A loop tryptophan is the most distinctive residue of the target site, which also takes in strands bearing two tyrosines and helices bearing aliphatic and charged side chains. The target was a bacterial FmdB regulatory protein containing a zinc ribbon domain, and the binder was a nanobody, numbered sequentially along its chain. Every structure and binding outcome described here was computed rather than measured.

Target sequence: MPKIYEYKCDICGFDLPEGWGGCMYVEDDNGKRITCDHPCEGEAIGNVLGKNPSKELLKKRVGFNSDCICLDCLHQFKADLSSKGLKDKDKRECPKCKSEKVKTISELVNKPCPKCHKGTIKEIETGIWT

Starting nanobody: QVQLVESGGGLVQAGGSLRLSCAASGRTFRIHIMGWFRQAPGKEREFVAAINLIDGSTYYADSVKGRFTISRDNAKNTVYLQMNSLKPEDTAVYYCAAYPWDLGGLLIDVLVDYWGQGTQVTVSS

Computed backbone of the complex, before any changes:
């Protein structure tokens, strides 16, 4: 079982969601995003799309629902942003304040803390398994 | 983040062998599966082989089964592709790829998170 990571400021202790920075998902025929539990992503995709889905179907239906934070209001939310192999499927915009200053957890690792601006967001491997 | 560096490419005669290496550096503890894709001139990039770094499971494209062997050295964060009985059809740029996710047999290029720069393999007749 893969380990869970914590994401915290090394000075003020500001928390972001633990996990892997988000989860893969696959859209069903109705457009509903079905979470692909880690470490069972391939099985989950196959259960929804069937055996040997085409590349075009995978581009359309598979995405990554990143853990995100707004740098202006600190609102935390999930959105499909910043997948290198897959195009972002959601707008980079805070759903609360509409700011475009949105970062994923992956973009924040080893970057300044968005709350205190003094510490650094660290990725900490835990002993907790899922 | 994660950097992948390939080595071992080159020119070889048909029937010969080459061994490719891919060394990972950076946040390597996030890598679940590593493998190889290849792209020949005028063709789409295709899957070649992969290995699950957690359980050692291996996956091969039908075109290379029995000729290519993927292996790992987890202490060095390195995977190897031993290519035997090489054919002119194996001529391509070979790319190392890494996945943080367990995709099982669903190993296609659009789901790859990290790519190497590629190494040329040329098989002469």
């Amino acid at each position: 079982m893969p380990k869970i990571y914590e994401y915290k400021c090394d000075i003020c202790g500001f928390d972001l969601p633990e996990g892997w920075g988000g989860c893969m998902y696959v859209e069903d025929d109705n457009g509903k995003r079905i979470t692909c539990d880690h470490p069972c992503e391939g099985e989950a995709i196959g259960n929804v799309l069937g055996k040997n889905p085409s590349k075009e179907l995978l581009k359309k239906r598979v995405g990554f629902n990143s853990d995100c934070i707004c740098l202006d209001c600190l609102h935390q939310f999930k959105a499909d942003l910043s997948s290198k192999g897959l195009k972002d499927k959601d707008k980079r915009e805070c759903p609360k304040c509409k700011s475009e200053k949105v970062k994923t957890i992956s973009e924040l690792v080893n970057k300044p803390c968005p709350k205190c601006h003094k510490g650094t967001i660290k990725e900490i491997e835990t002993g907790i398994w899922t | 983040q994660v950097q992948l560096v390939e080595s071992g490419g080159g020119l070889v005669q048909a029937g010969g062998s080459l061994r490719l290496s891919c060394a990972a550096s950076g946040r390597t503890f996030r890598i679940h599966i590593m493998g190889w894709f290849r792209q020949a001139p005028g063709k789409e990039r295709e899957f070649v082989a992969a290995i699950n770094l957690i359980d050692g499971s291996t996956y091969y494209a039908d075109s290379v089964k029995g000729r290519f062997t993927i292996s790992r050295d987890n202490a060095k964060n390195t995977v190897y592709l031993q290519m035997n009985s090489l054919k002119p059809e194996d001529t391509a740029v070979y790319y190392c790829a890494a996945y943080p996710w367990d995709l099982g047999g669903l190993l296609i290029d659009v789901l790859v998170d990290y790519w190497g720069q590629g190494t040329q393999v040329t098989v002469s007749s």

In the starting model, the binder's CDR1 met target Tyr5, Tyr7, Trp20 and Glu123. In CDR3, Trp101 lay against target Trp20, Met24, His38, Glu41 and Phe64, while a largely aliphatic stretch from Leu106 to Leu111 covered the surface around target Leu58.

## Mutant 1

After Asp102Gly+Asp109Gly+Leu111Tyr, the binder showed a large loss in predicted affinity relative to the starting design. These CDR3 residues had contacted target Pro39, Glu41 and Gly42 (Asp102), Lys55 (Asp109, by a salt bridge) and Val62 (Leu111). No reliable pose emerged, so the loss could not be assigned to one mutation.

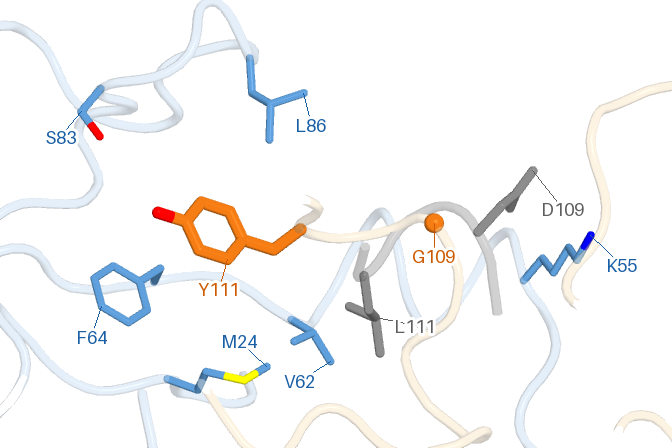
Leu111Tyr and Asp109Gly near target Lys55 and Val62, with old side chains gray, new ones orange and target residues blue. Only one of the repeated predictions is pictured each time, with dashes for its possible hydrogen bonds; the description keeps to bonds found in a majority of the models.

## Mutant 2

The Phe29His mutant was expected to bind more avidly than the starting design, and it became the best design so far. In CDR1, Phe29 had rested on target Tyr5 and Glu123. Histidine kept the Tyr5 packing, though not the backbone hydrogen bond, and hydrogen-bonded to Glu123. A polar ring probably suited this pairing of an aromatic and an acid. Binder Arg30 also exchanged its bond to target Tyr7 for packing on Tyr5.

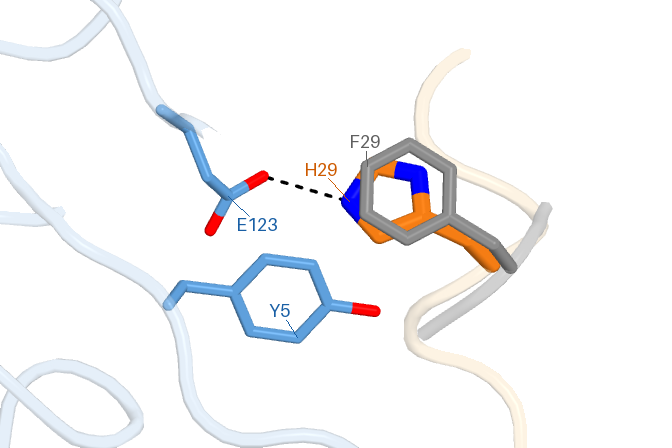
Phe29His beside target Tyr5 and Glu123.

## Mutant 3

In a word, the prediction for Asp102Gly was worse. Glycine preserved the backbone hydrogen bonds to target Glu41 and Gly42 but lost the packing on Pro39, and neighboring binder Trp101 left target Trp20 and His38. The aspartate may have helped hold the loop in shape.

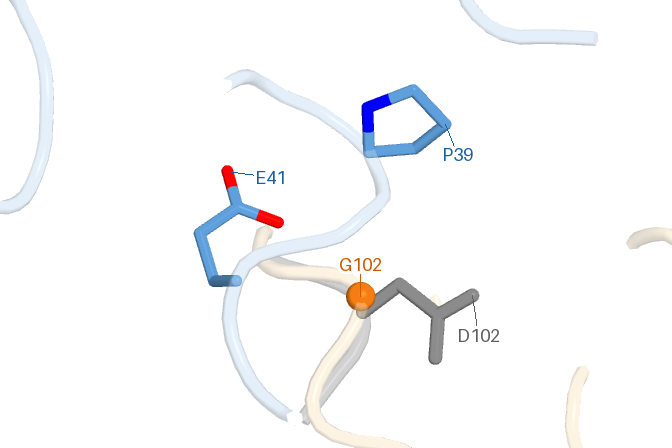
Asp102Gly beside target Pro39 and Glu41.

## Mutant 4

The His32Tyr+Leu111Phe variant was predicted to bind more strongly and was carried forward. In CDR1, His32 had touched only target Pro2, whereas tyrosine also reached His38 and Pro39. Phe111 added target Met24 to the leucine's contacts with Leu58, Val62 and Leu86. Both larger rings plausibly filled space at the interface, but their contributions were not separated.

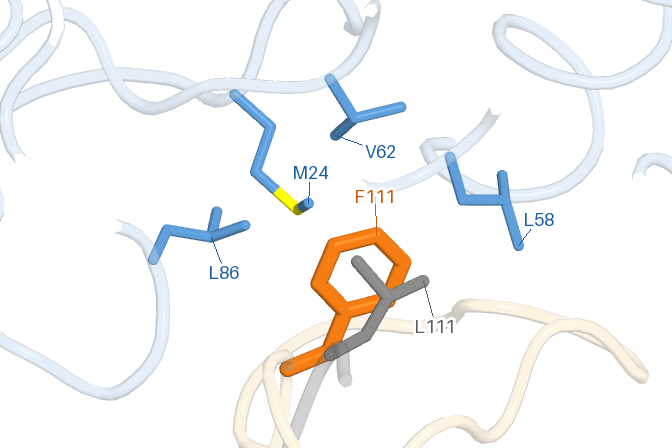
Leu111Phe among target Met24, Leu58, Val62 and Leu86.

## Mutant 5

After Arg27Phe+Tyr32Lys+Ile108Met, modelled affinity fell far below that of the best design so far. The mutations replaced the arginine paired with target Glu123, the ring against Pro2, His38 and Pro39, and the branched side chain on Lys55 and Leu58. Without a dependable model of the complex, the cause remained open.

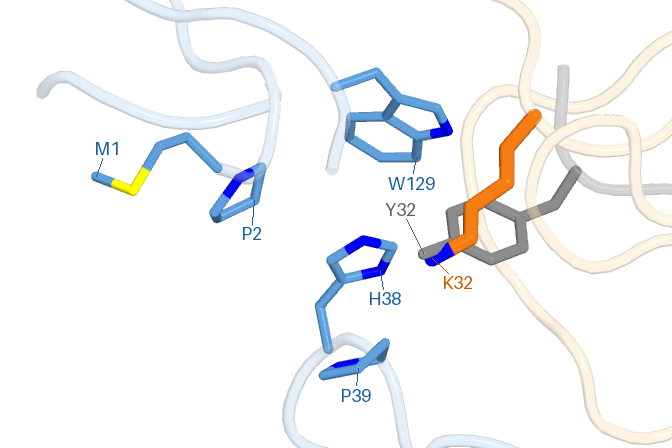
Tyr32Lys near target Pro2, His38 and Pro39.

## Mutant 6

The Asp102Gly+Leu106Arg mutant was expected to bind far less avidly. As with Asp102Gly alone, the contact with target Pro39 disappeared and binder Trp101 lost part of its packing. Arg106 traded the leucine's contacts with target Ile45 and Pro53 for a hydrogen bond to the Lys51 backbone. A charge on this nonpolar patch probably deepened the loss.

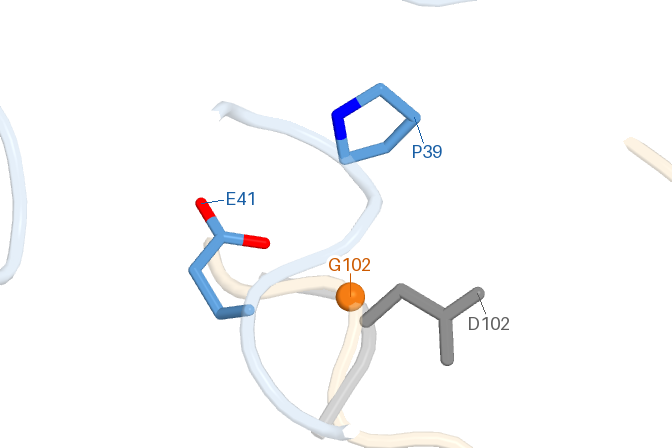
Asp102Gly beside target Pro39 and Glu41.

## Mutant 7

The computed verdict on His29Phe+Trp101Tyr+Phe111Leu was much worse. Phe29 lacked the histidine's hydrogen bond to target Tyr5, Tyr101 fell short of target Trp20 and His38, and Leu111 retained only target Val62. The interface thinned in three places, any of which could have contributed.

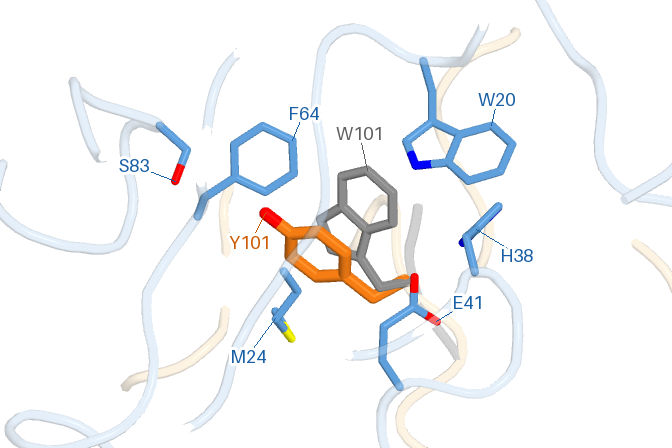
Trp101Tyr among target Trp20, Met24, His38, Glu41 and Phe64.

## Mutant 8

The Tyr32His+Phe111Val+Asp113Leu variant was predicted to bind much less strongly. It shrank the side chains facing target Pro39 and Leu58 and removed an acid that had lain against target Lys84. Lost packing was a plausible cause, but the pose was too uncertain to show new contacts.

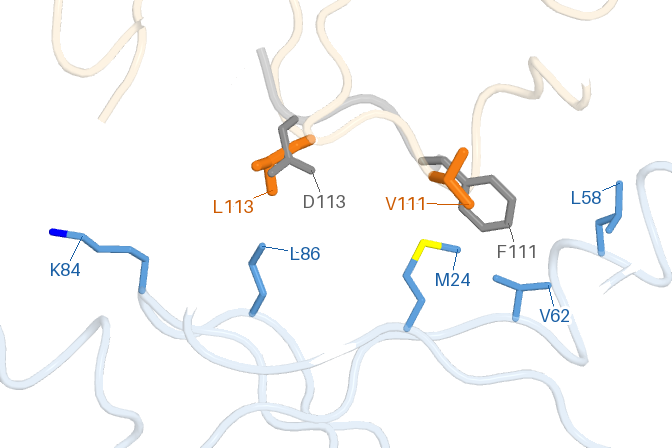
Phe111Val and Asp113Leu near target Leu58, Val62, Lys84 and Leu86.

## Mutant 9

Ile108His brought a loss in predicted affinity. In CDR3, the isoleucine had packed against helical target residues Lys55 and Leu58, and histidine kept only Leu58, although binder Val110 picked up Lys55. An aliphatic group probably matched the leucine and the lysine's hydrocarbon stem better than a polar ring did.

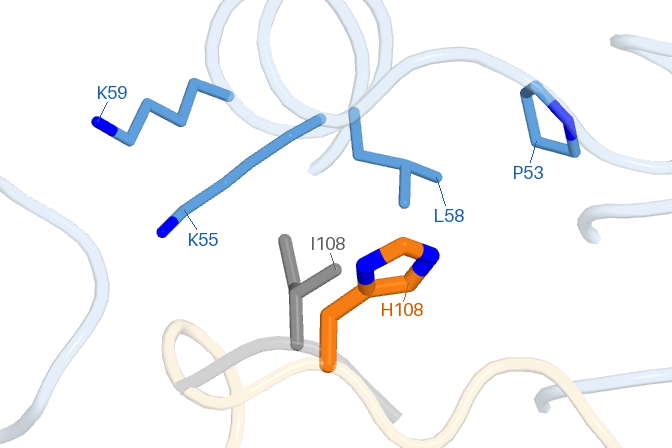
Ile108His beside target Lys55 and Leu58.

## Mutant 10

The Phe111Gln mutant was expected to bind far less avidly. Glutamine retained target Met24 but lost Leu58, Val62 and Leu86. Binder Ile108 and Asp109 also disengaged from target Lys55, which paired instead with framework Glu44. This single mutation suggested that position 111 needed a hydrophobic side chain, perhaps also to seat the adjoining loop.

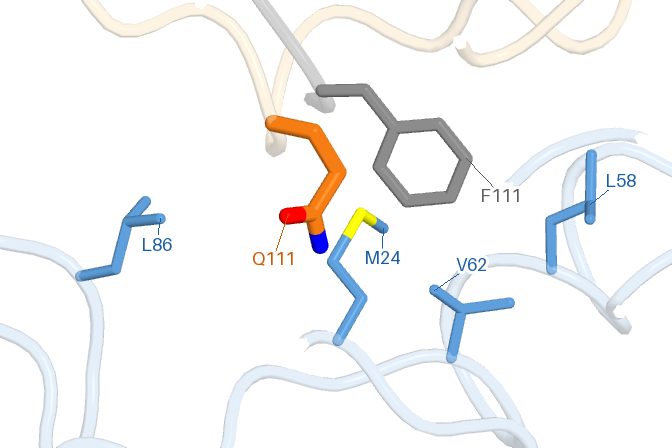
Phe111Gln among target Met24, Leu58, Val62 and Leu86.

## Mutant 11

In a word, Gly104Leu was predicted to be neutral, and it was not retained. The CDR3 glycine had only grazed target Gly42. Leucine packed against that residue, but binder Asp102 lost its backbone-to-backbone hydrogen bond with target Glu41, and the two effects may have cancelled.

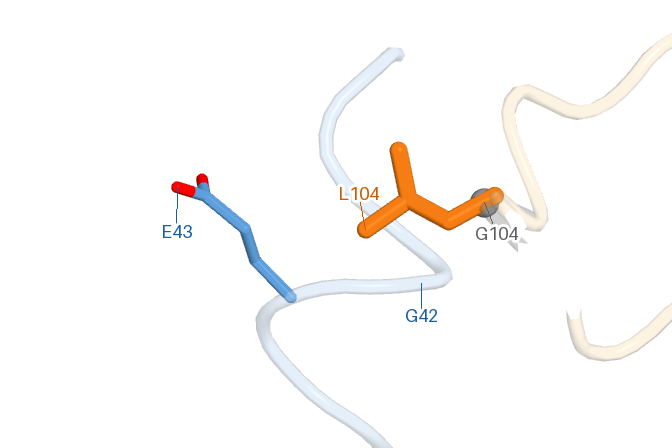
Gly104Leu beside target Gly42 and Glu43.

## Mutant 12

The Asp102Ile variant was modelled as binding much less strongly. Isoleucine kept the backbone bonds and the contact with target Pro39 and added His38, while binder Tyr32 lost Pro39. These contacts hardly explained so large a drop. Since glycine had also fared poorly, the site may have preferred aspartate's particular shape and polarity.

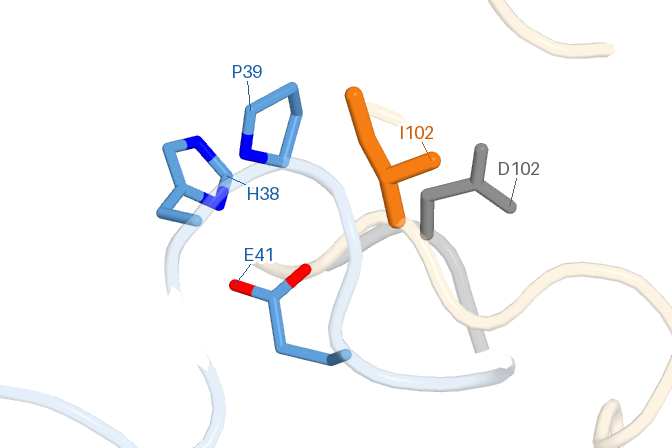
Asp102Ile beside target His38, Pro39 and Glu41.

## Mutant 13

After Arg27Phe+Leu103Ser, the binder showed a large loss in computed affinity. Phe27 made no lasting contact in place of the salt bridge to target Glu123, and Ser103 only brushed target Met24, where leucine had packed. The pose shifted, and binder Tyr32 left target His38 and Pro39. Either mutation could have prompted the movement.

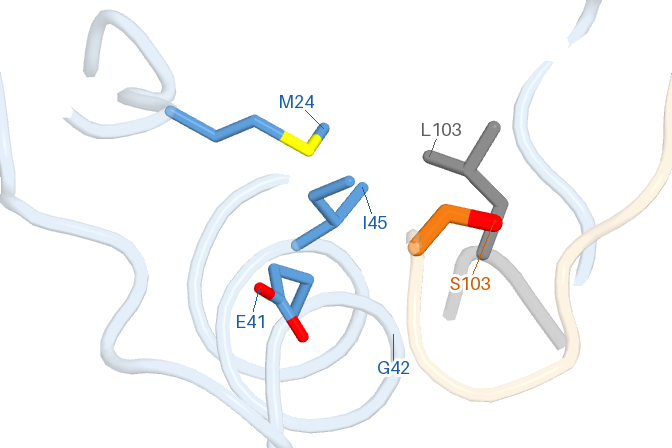
Leu103Ser near target Met24, Glu41 and Gly42.

## Mutant 14

The Arg30Tyr+Leu103Asp mutant was expected to bind far less avidly, and it gave no credible pose. Arg30 had packed on target Tyr5 and paired with Glu123, and Leu103 had covered target Met24. An acid beside that methionine and near target Glu41 was plausibly unfavorable, though it was not tested alone.

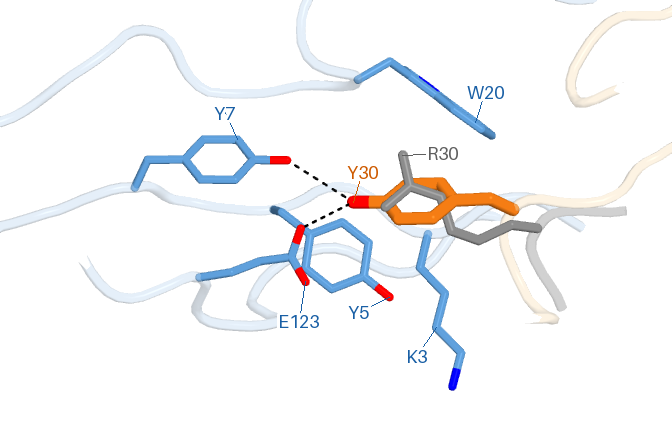
Arg30Tyr near target Tyr5, Trp20 and Glu123.

## Mutant 15

The one-word prediction for Arg27Tyr+Arg30Met+Pro100Glu was better, and it became the best design so far. Both CDR1 salt bridges to target Glu123 vanished, neither replacement made a steady contact, and Glu100 in CDR3 only skimmed target His38 and Lys84. However, the backbone of binder Thr28 bonded to target Tyr5, while His29 gained packing on target Trp20 and moved its hydrogen bond from Tyr5 to Glu123. The benefit may therefore have come indirectly, from a resettled CDR1.

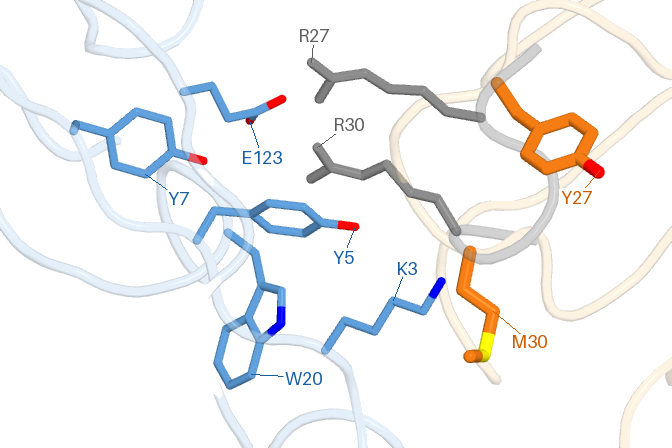
Arg30Met and Arg27Tyr near target Tyr5, Trp20 and Glu123.

## Mutant 16

The Trp101Tyr+Phe111Leu variant was predicted to bind less strongly. Tyr101 kept target Met24 and Glu41 but lost Trp20, His38 and Phe64, and Leu111 kept Leu86 but lost Leu58 and Val62. A new salt bridge from binder Asp113 to target Lys84 apparently did not make up for the smaller side chains.

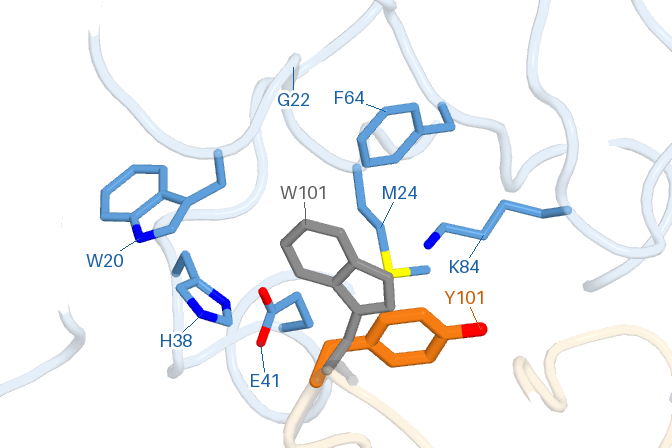
Trp101Tyr among target Trp20, Met24, His38, Glu41 and Phe64.

## Mutant 17

After Met30Arg+Leu106Glu+Ile108Thr, predicted affinity dropped sharply. Arg30 engaged target Tyr5, Tyr7, Trp20 and Glu123, but the binder lost the Thr28 bond to Tyr5 and the His29 packing on Trp20. Glu106 gave up target Ile45, Pro53 and Leu58, and Thr108 lost Lys55. Polar side chains on this hydrophobic surface probably outweighed anything the arginine restored.

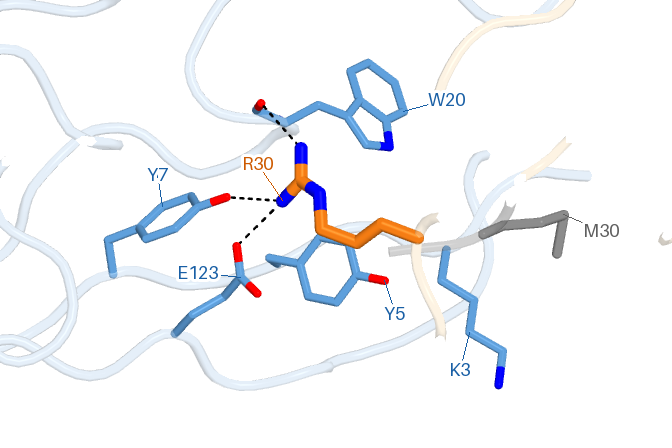
Met30Arg beside target Tyr5, Tyr7, Trp20 and Glu123.

## Final design and target preferences

The best design overall was mutant 15, which carried Arg27Tyr+Phe29His+Arg30Met+His32Tyr+Pro100Glu+Leu111Phe. It was predicted to bind far better than the starting nanobody, with a confidently modelled interface.

Final sequence: QVQLVESGGGLVQAGGSLRLSCAASGYTHMIYIMGWFRQAPGKEREFVAAINLIDGSTYYADSVKGRFTISRDNAKNTVYLQMNSLKPEDTAVYYCAAYEWDLGGLLIDVFVDYWGQGTQVTVSS

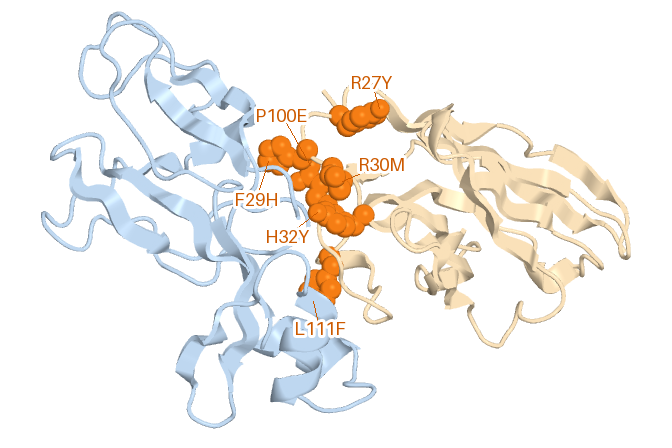
The final complex, with the target pale blue, the binder pale orange and the side chains that differ from the start as orange spheres.

The predictions favored an interface carried mainly by CDR3. Its best versions had tryptophan at 101, spanning the target surface from Trp20 to Phe64, and phenylalanine at 111, against target Leu58, Val62 and Leu86. Aspartate was preferred at 102, where the backbone bonded to target Glu41 and Gly42. Aliphatic residues were favored at 103, 106 and 108, facing target Met24, Ile45, Pro53 and Leu58, although only position 108 was tested alone.

In CDR1, the predictions favored histidine at 29, a polar ring between target Tyr5 and Glu123, and, on less direct evidence, tyrosine at 32 against target His38 and Pro39. Salt bridges from positions 27 and 30 appeared dispensable. The changes to avoid, according to the models, were shrinking the large aromatics, replacing Asp102 with glycine or isoleucine, and placing polar or charged side chains on the target's hydrophobic patches.